Q: What is the target, and what is the starting design?

A: The target is a domain of human Cadherin-19: GWVWNQFFVPEEMNTTSHHIGQLRSDLDNGNNSFQYKLLGAGAGSTFIIDERTGDIYAIQKLDREERSLYILRAQVIDIATGRAVEPESEFVIKVSDINDNEPKF

The starting design is an 87-residue minibinder: SDDEFLDEELLKNYKGKDRKAIKRVLRRLIRKARKKGKLEEFKKAARQLVKKIKDAKKFLNIANFFVNMIGKDAEKALRLIREVVRN

Every structure and outcome here is a computed prediction, untested by experiment.

Q: How does the binder sit?

A: Its fourth and fifth helices face the target. On helix 4, Phe65 and Met69 lie against the target's Tyr57, while Lys58 and Asn61 hydrogen-bond to its Gln60. On helix 5, Leu80, Glu83 and Val84 gather around the target's Ile48, and Lys76 and Arg79 form salt bridges with its Asp50. The target's Ile48, Asp50 and Tyr57 lie in strands, and Gln60 in a loop.

Q: What happens with R79Q, L80R and N87H together?

A: They are predicted to diminish binding sharply, and no reliable pose emerges. The binder gives up Arg79's salt bridge and puts a charge where Leu80 meets the target's Ile48 and Tyr57. Either could be costly, but their effects cannot be separated from the change at the binder's tip.

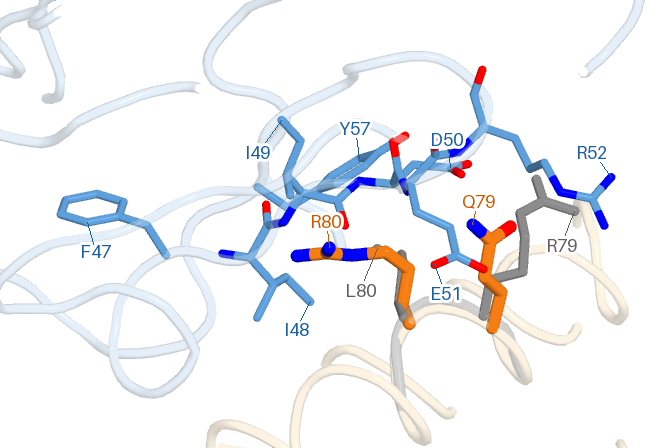
L80R and R79Q overlaid on the earlier pose near the target's Ile48, Asp50 and Tyr57, with old side chains gray, new ones orange and target residues blue. Dashes in these pictures mark polar contacts in a single prediction; the text follows the consensus of the predictions, so the two can differ.

Q: And N61L, R79K and E83F?

A: This candidate scores far below the starting design and has no dependable pose. Leucine cannot make Asn61's side-chain hydrogen bond to the target's Gln60, lysine offers Asp50 a different geometry from arginine, and phenylalanine adds bulk near Ile48. No single mutation can be blamed.

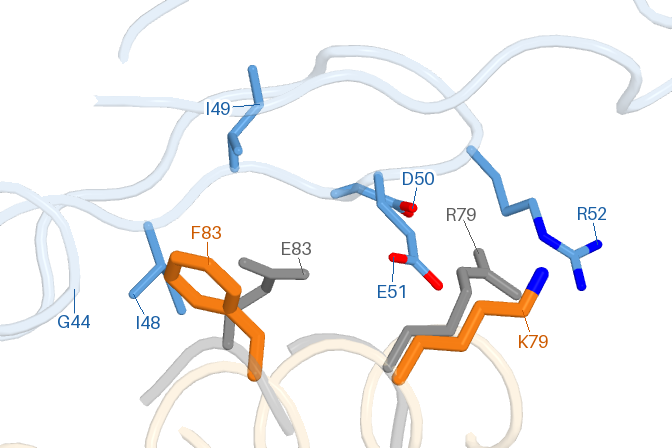
E83F and R79K overlaid on the earlier pose beside the target's Ile48, Asp50 and Glu51.

Q: What does E83F do alone?

A: It is predicted to boost binding, and this candidate becomes the current lead. Glu83 on helix 5 holds a negative charge against the target's Ile48 and near its Glu51. Phe83 instead spreads across Leu38, Gly44, Ile48 and Ile49. Covering nonpolar surface while removing a repulsion probably explains the gain. The previous setback therefore seems to involve N61L, R79K or both.

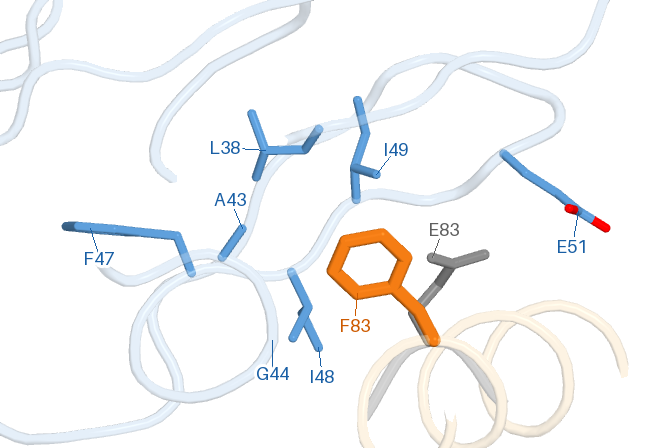
E83F among the target's Leu38, Gly44, Ile48, Ile49 and Glu51.

Q: How about F66V, L80A and F83S?

A: The combination scores below the current lead. Ala80 still reaches the target's Ile48 but loses Ile49, Asp50 and Tyr57. Ser83 hydrogen-bonds to the backbone of Ile49 while leaving Leu38 uncovered, and Val66 has no consistent contact. The smaller side chains plausibly surrender too much packing.

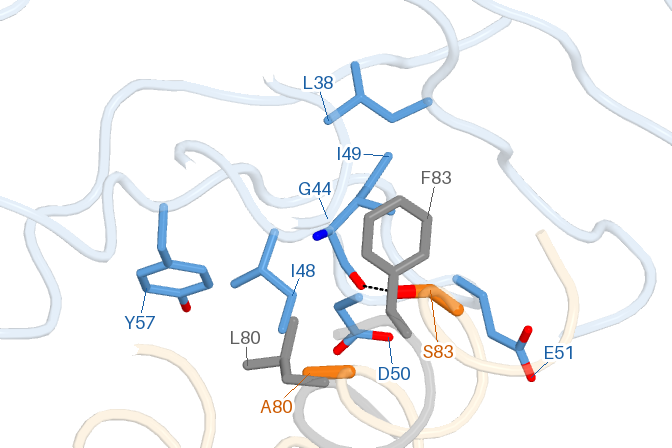
F83S and L80A near the target's Leu38, Ile48, Ile49 and Tyr57.

Q: What about K76R?

A: It scores level with the current lead and is not kept. Arg76 preserves the salt bridges to the target's Asp50 and Asp55, trading a hydrogen bond to Thr53 for one to Tyr57. Either positive side chain appears to suit this acidic spot.

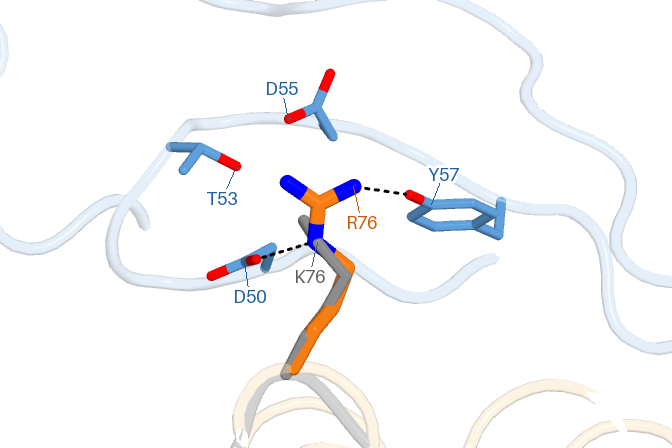
K76R with the target's Asp50, Thr53, Asp55 and Tyr57.

Q: How do F65M, K72Y and N87Q fare?

A: Predicted binding diminishes steeply. Met65 keeps the target's Ile59 but lacks Phe65's contacts with Ile48 and Tyr57, and the binder's Lys58 and Asn61 lose their hydrogen bonds to Gln60. Positions 72 and 87 are peripheral before and after, so the missing ring is the likeliest cause, though it is not isolated here.

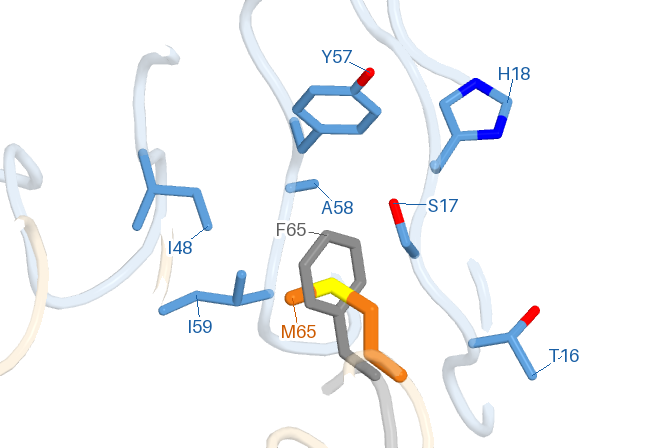
F65M near the target's Ser17, Ile48, Tyr57 and Ile59.

Q: What is the effect of M69I?

A: It scores below the current lead. Met69 on helix 4 rests against the target's Tyr57, which Ile69 only grazes. Isoleucine is also hydrophobic, but its shorter, branched shape probably lacks the reach.

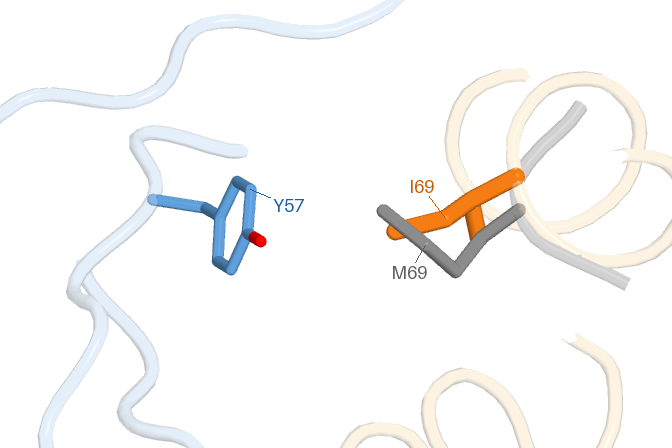
M69I beside the target's Tyr57.

Q: And I62T, N68E and V84M?

A: Together they score above the current lead and replace it, with Phe83 retained. The binder's Thr62 exchanges packing against the target's Ile59 for a hydrogen bond to Gln60. Met84, longer than valine, keeps Ile48 and also reaches Ile59. Glu68, like the asparagine before it, merely brushes Thr16. Methionine may take over the surface that Ile62 vacates, but the credit belongs to the set.

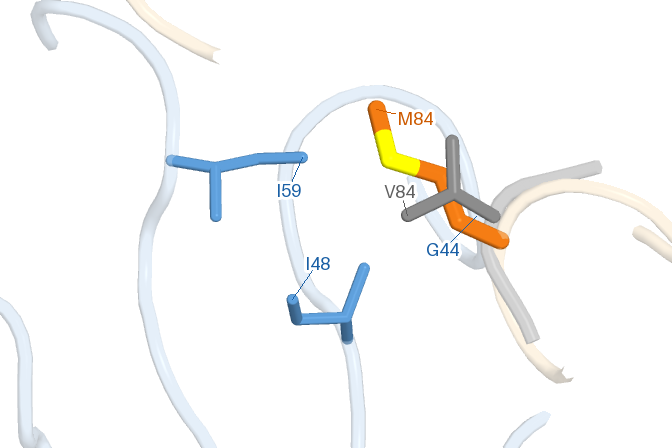
V84M with the target's Gly44, Ile48 and Ile59.

Q: What do K58R, A63I and F83T do?

A: They are predicted to diminish binding. Thr83 only skims the target's Ile49 and Glu51, abandoning the ring's contacts with Leu38, Gly44 and Ile48. Arg58 adds a hydrogen bond to the backbone of the target's Ser45, and position 63 stays out of steady contact. The lost packing at 83 seems the best explanation.

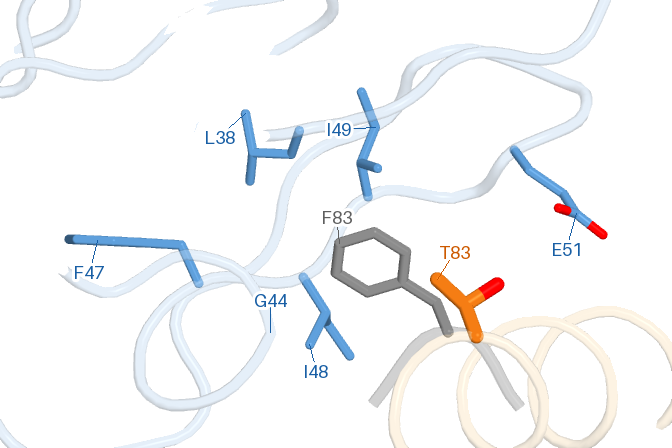
F83T near the target's Leu38, Gly44, Ile48, Ile49 and Glu51.

Q: How does M84Q compare?

A: It scores far below the current lead. Gln84 hydrogen-bonds to the backbone of the target's Gly44 but lets go of Ile48 and Ile59, and the binder's Thr62, Leu80 and Phe83 also lose contacts. Glutamine is close to methionine in length, so polarity is the probable problem.

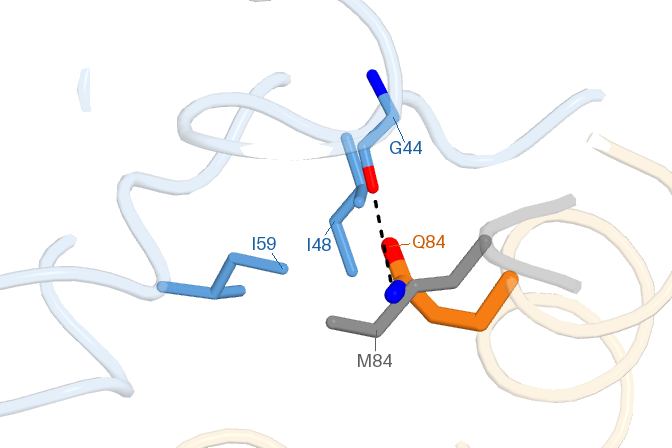
M84Q among the target's Gly44, Ile48 and Ile59.

Q: What happens with F65L?

A: Binding is predicted to diminish greatly. Leu65 holds the target's His18 and Ile59 but misses Ile48 and Tyr57, and the binder's Lys58 and Asn61 again lose their hydrogen bonds to Gln60. This echoes the Met65 candidate and suggests that the broad, flat ring helps seat helix 4.

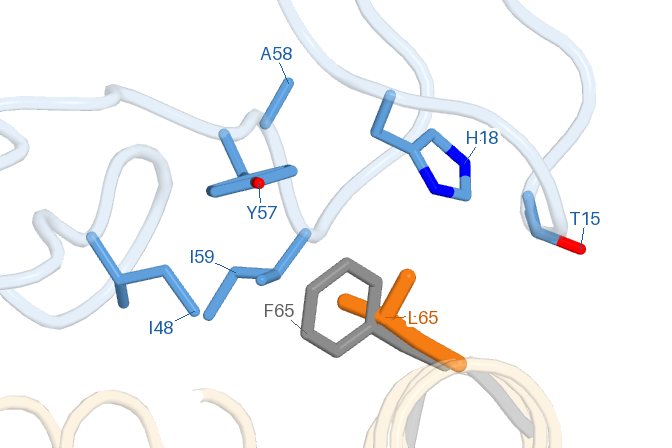
F65L with the target's His18, Ile48, Tyr57 and Ile59.

Q: And K58R by itself?

A: Predicted binding is essentially unchanged, so Lys58 stays. Arg58 keeps the contacts with the target's Gln60 and gains a hydrogen bond to the backbone of Ser45, to no evident benefit. The earlier loss with K58R therefore points toward A63I or F83T.

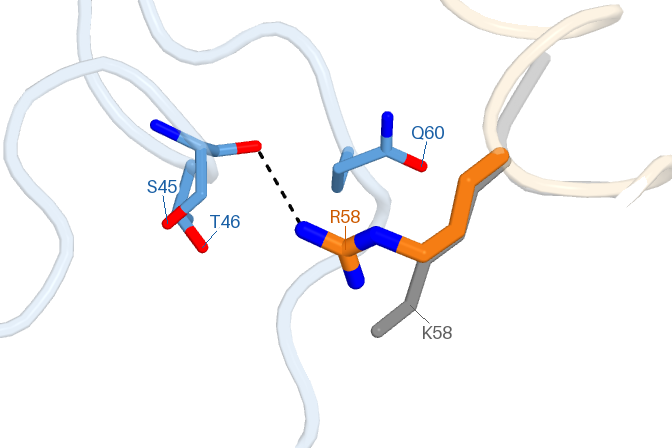
K58R near the target's Ser45, Thr46 and Gln60.

Q: What about K76R, M84R and N87D?

A: This candidate scores far below the current lead, with no trustworthy pose. K76R alone was neutral on an earlier lead, and the binder's Asn87 makes only glancing contact. Suspicion falls on Arg84, which puts a charge where methionine meets the target's Ile48 and Ile59.

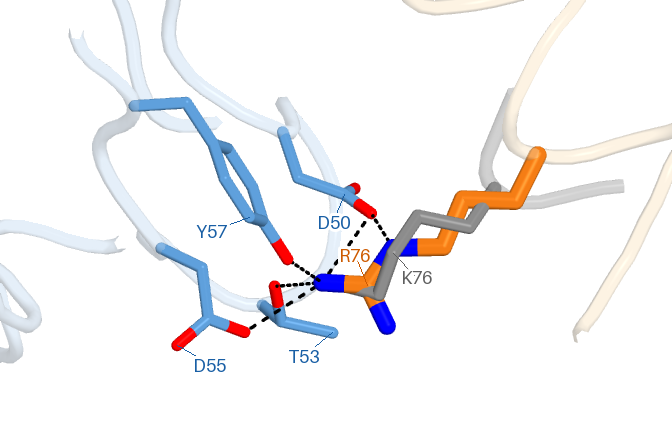
K76R beside the target's Asp50, Asp55 and Tyr57.

Q: What does L80K do?

A: It is predicted to diminish binding severely, and the pose becomes uncertain. Leu80 on helix 5 nestles against the target's Ile48, Ile49, Asp50 and Tyr57. Lysine might seem a good partner for Asp50, but burying its charge among the nonpolar neighbors probably costs more than pairing could return.

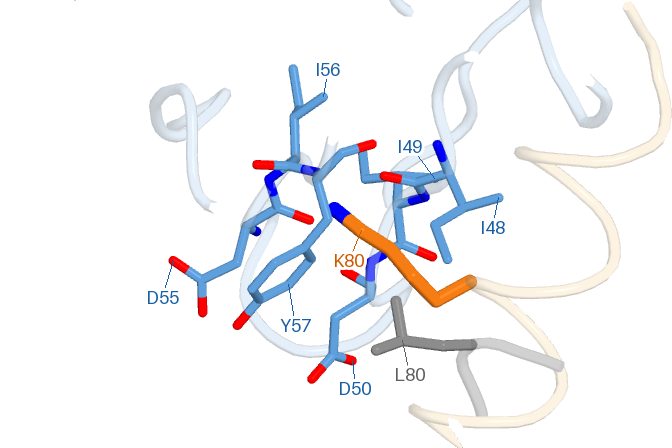
L80K overlaid on the earlier pose near the target's Ile48, Asp50 and Tyr57.

Q: How do F65N, E68S and F83Q fare?

A: They score well below the current lead, a large drop. All form new hydrogen bonds: Asn65 to the target's backbone at Ser17 and Ile59, Ser68 to Thr16, and Gln83 to the backbone at Ile49 and Glu51. But both rings leave the target's Ile48. Polar groups must shed water to make such bonds, which may be why they fail to replace the packing.

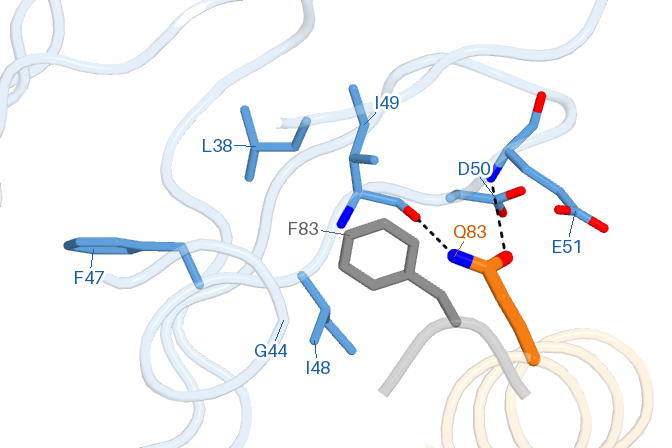
F83Q near the target's Leu38, Ile48, Ile49 and Glu51.

Q: And F65Y, E68D and R79P?

A: Predicted binding diminishes drastically, and no pose is convincing. Proline removes Arg79's salt bridge to the target's Asp50 and is liable to distort helix 5. Tyrosine adds a hydroxyl to the ring lying against Ile48 and Tyr57, while position 68 is marginal. Whether Tyr65 alone would be tolerated remains open.

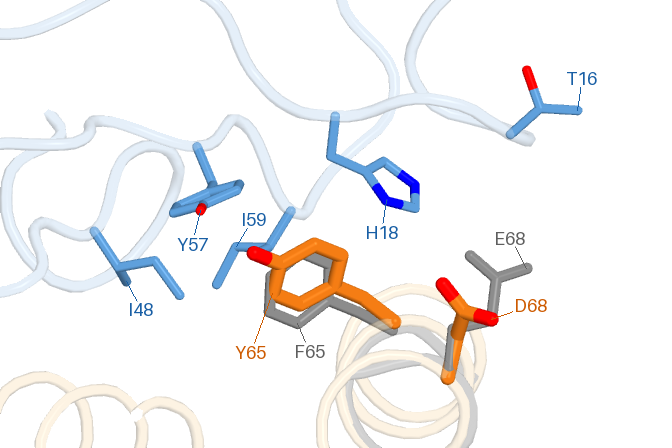
F65Y and E68D overlaid on the earlier pose near the target's Thr16, Ile48, Tyr57 and Ile59.

Q: What is the outcome of L80D?

A: It scores far below the current lead, without a settled pose. Aspartate withdraws leucine's packing against the target's Ile48 and Tyr57 and brings a like charge toward Asp50. Since lysine also fares badly, position 80 appears to need nonpolar bulk rather than either charge.

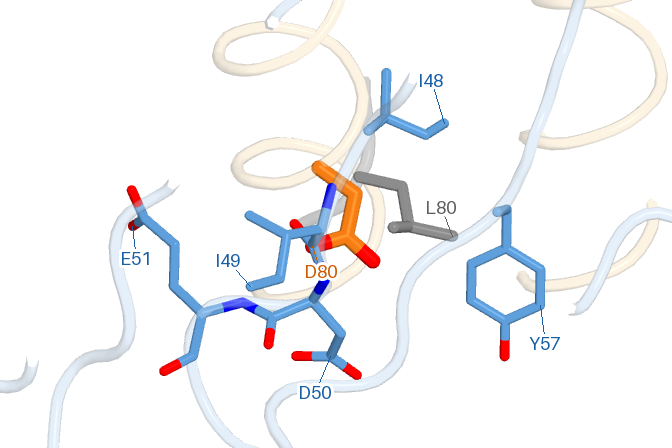
L80D overlaid on the earlier pose beside the target's Ile48, Asp50 and Tyr57.

Q: How about R79H?

A: The mutation is predicted to diminish binding heavily. His79 still lies against the target's Arg52, but the salt bridge to Asp50 disappears, and the binder's Phe83 slips from Leu38 and Gly44. Histidine is shorter and mostly uncharged, which suggests that arginine's reach and charge help hold helix 5 in place.

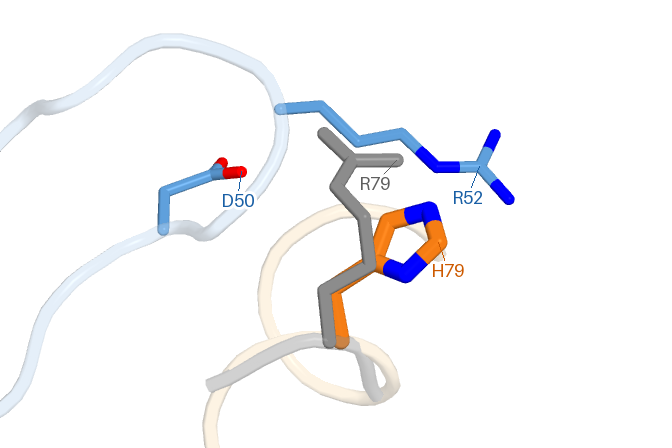
R79H with the target's Asp50 and Arg52.

Q: What does F66Y do?

A: It scores far below the current lead. Phe66 on helix 4 only grazes the target's Ile48, and Tyr66 makes no consistent contact, so the interface does not explain so large a loss. The hydroxyl might disturb the binder's own packing, but that is speculation.

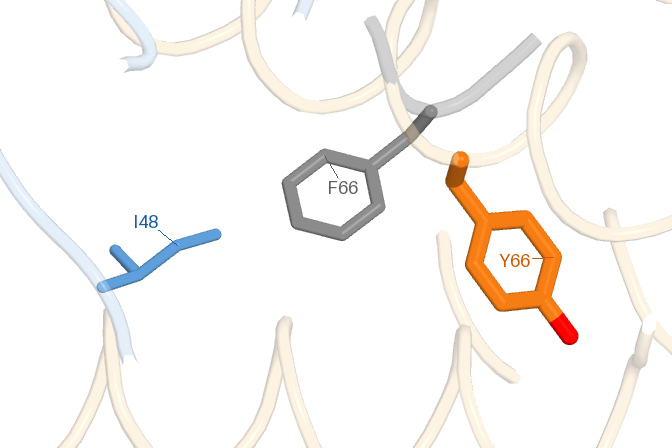
F66Y near the target's Ile48.

Q: Which design comes out best overall?

A: The one carrying E83F, I62T, N68E and V84M, which scores far above the start and has a confidently predicted interface: SDDEFLDEELLKNYKGKDRKAIKRVLRRLIRKARKKGKLEEFKKAARQLVKKIKDAKKFLNTANFFVEMIGKDAEKALRLIRFMVRN

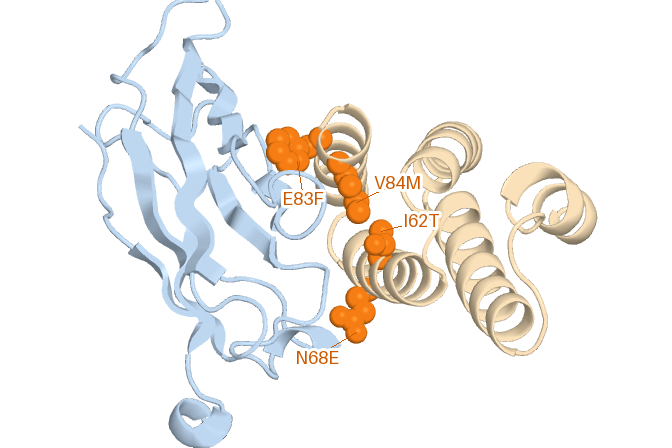
The whole final complex, with the target pale blue, the binder pale orange and side chains that differ from the start as orange spheres.

Q: What does this target want from a binder?

A: The predictions favor close nonpolar packing around the target's Ile48, Tyr57 and Ile59. On the binder, that means phenylalanine at 65 and 83, leucine at 80 and methionine at 69. Position 84 favors a nonpolar side chain, with methionine in the best design.

Beside that patch, they favor positive charge facing the target's Asp50 and Asp55: lysine or arginine at binder position 76, and arginine at 79. Lysine and arginine serve equally at 58, which joins Asn61 and Thr62 in hydrogen-bonding to the target's Gln60. The binder's Phe66 is best left alone despite its slight contact.

The predictions disfavor charge at 80, polar side chains at 84, shorter side chains at 65, 69 and 79, and glutamate at 83 near the target's Glu51. Avoid trading packing around the target's Ile48 for hydrogen bonds, since every candidate that does so has weaker predicted binding.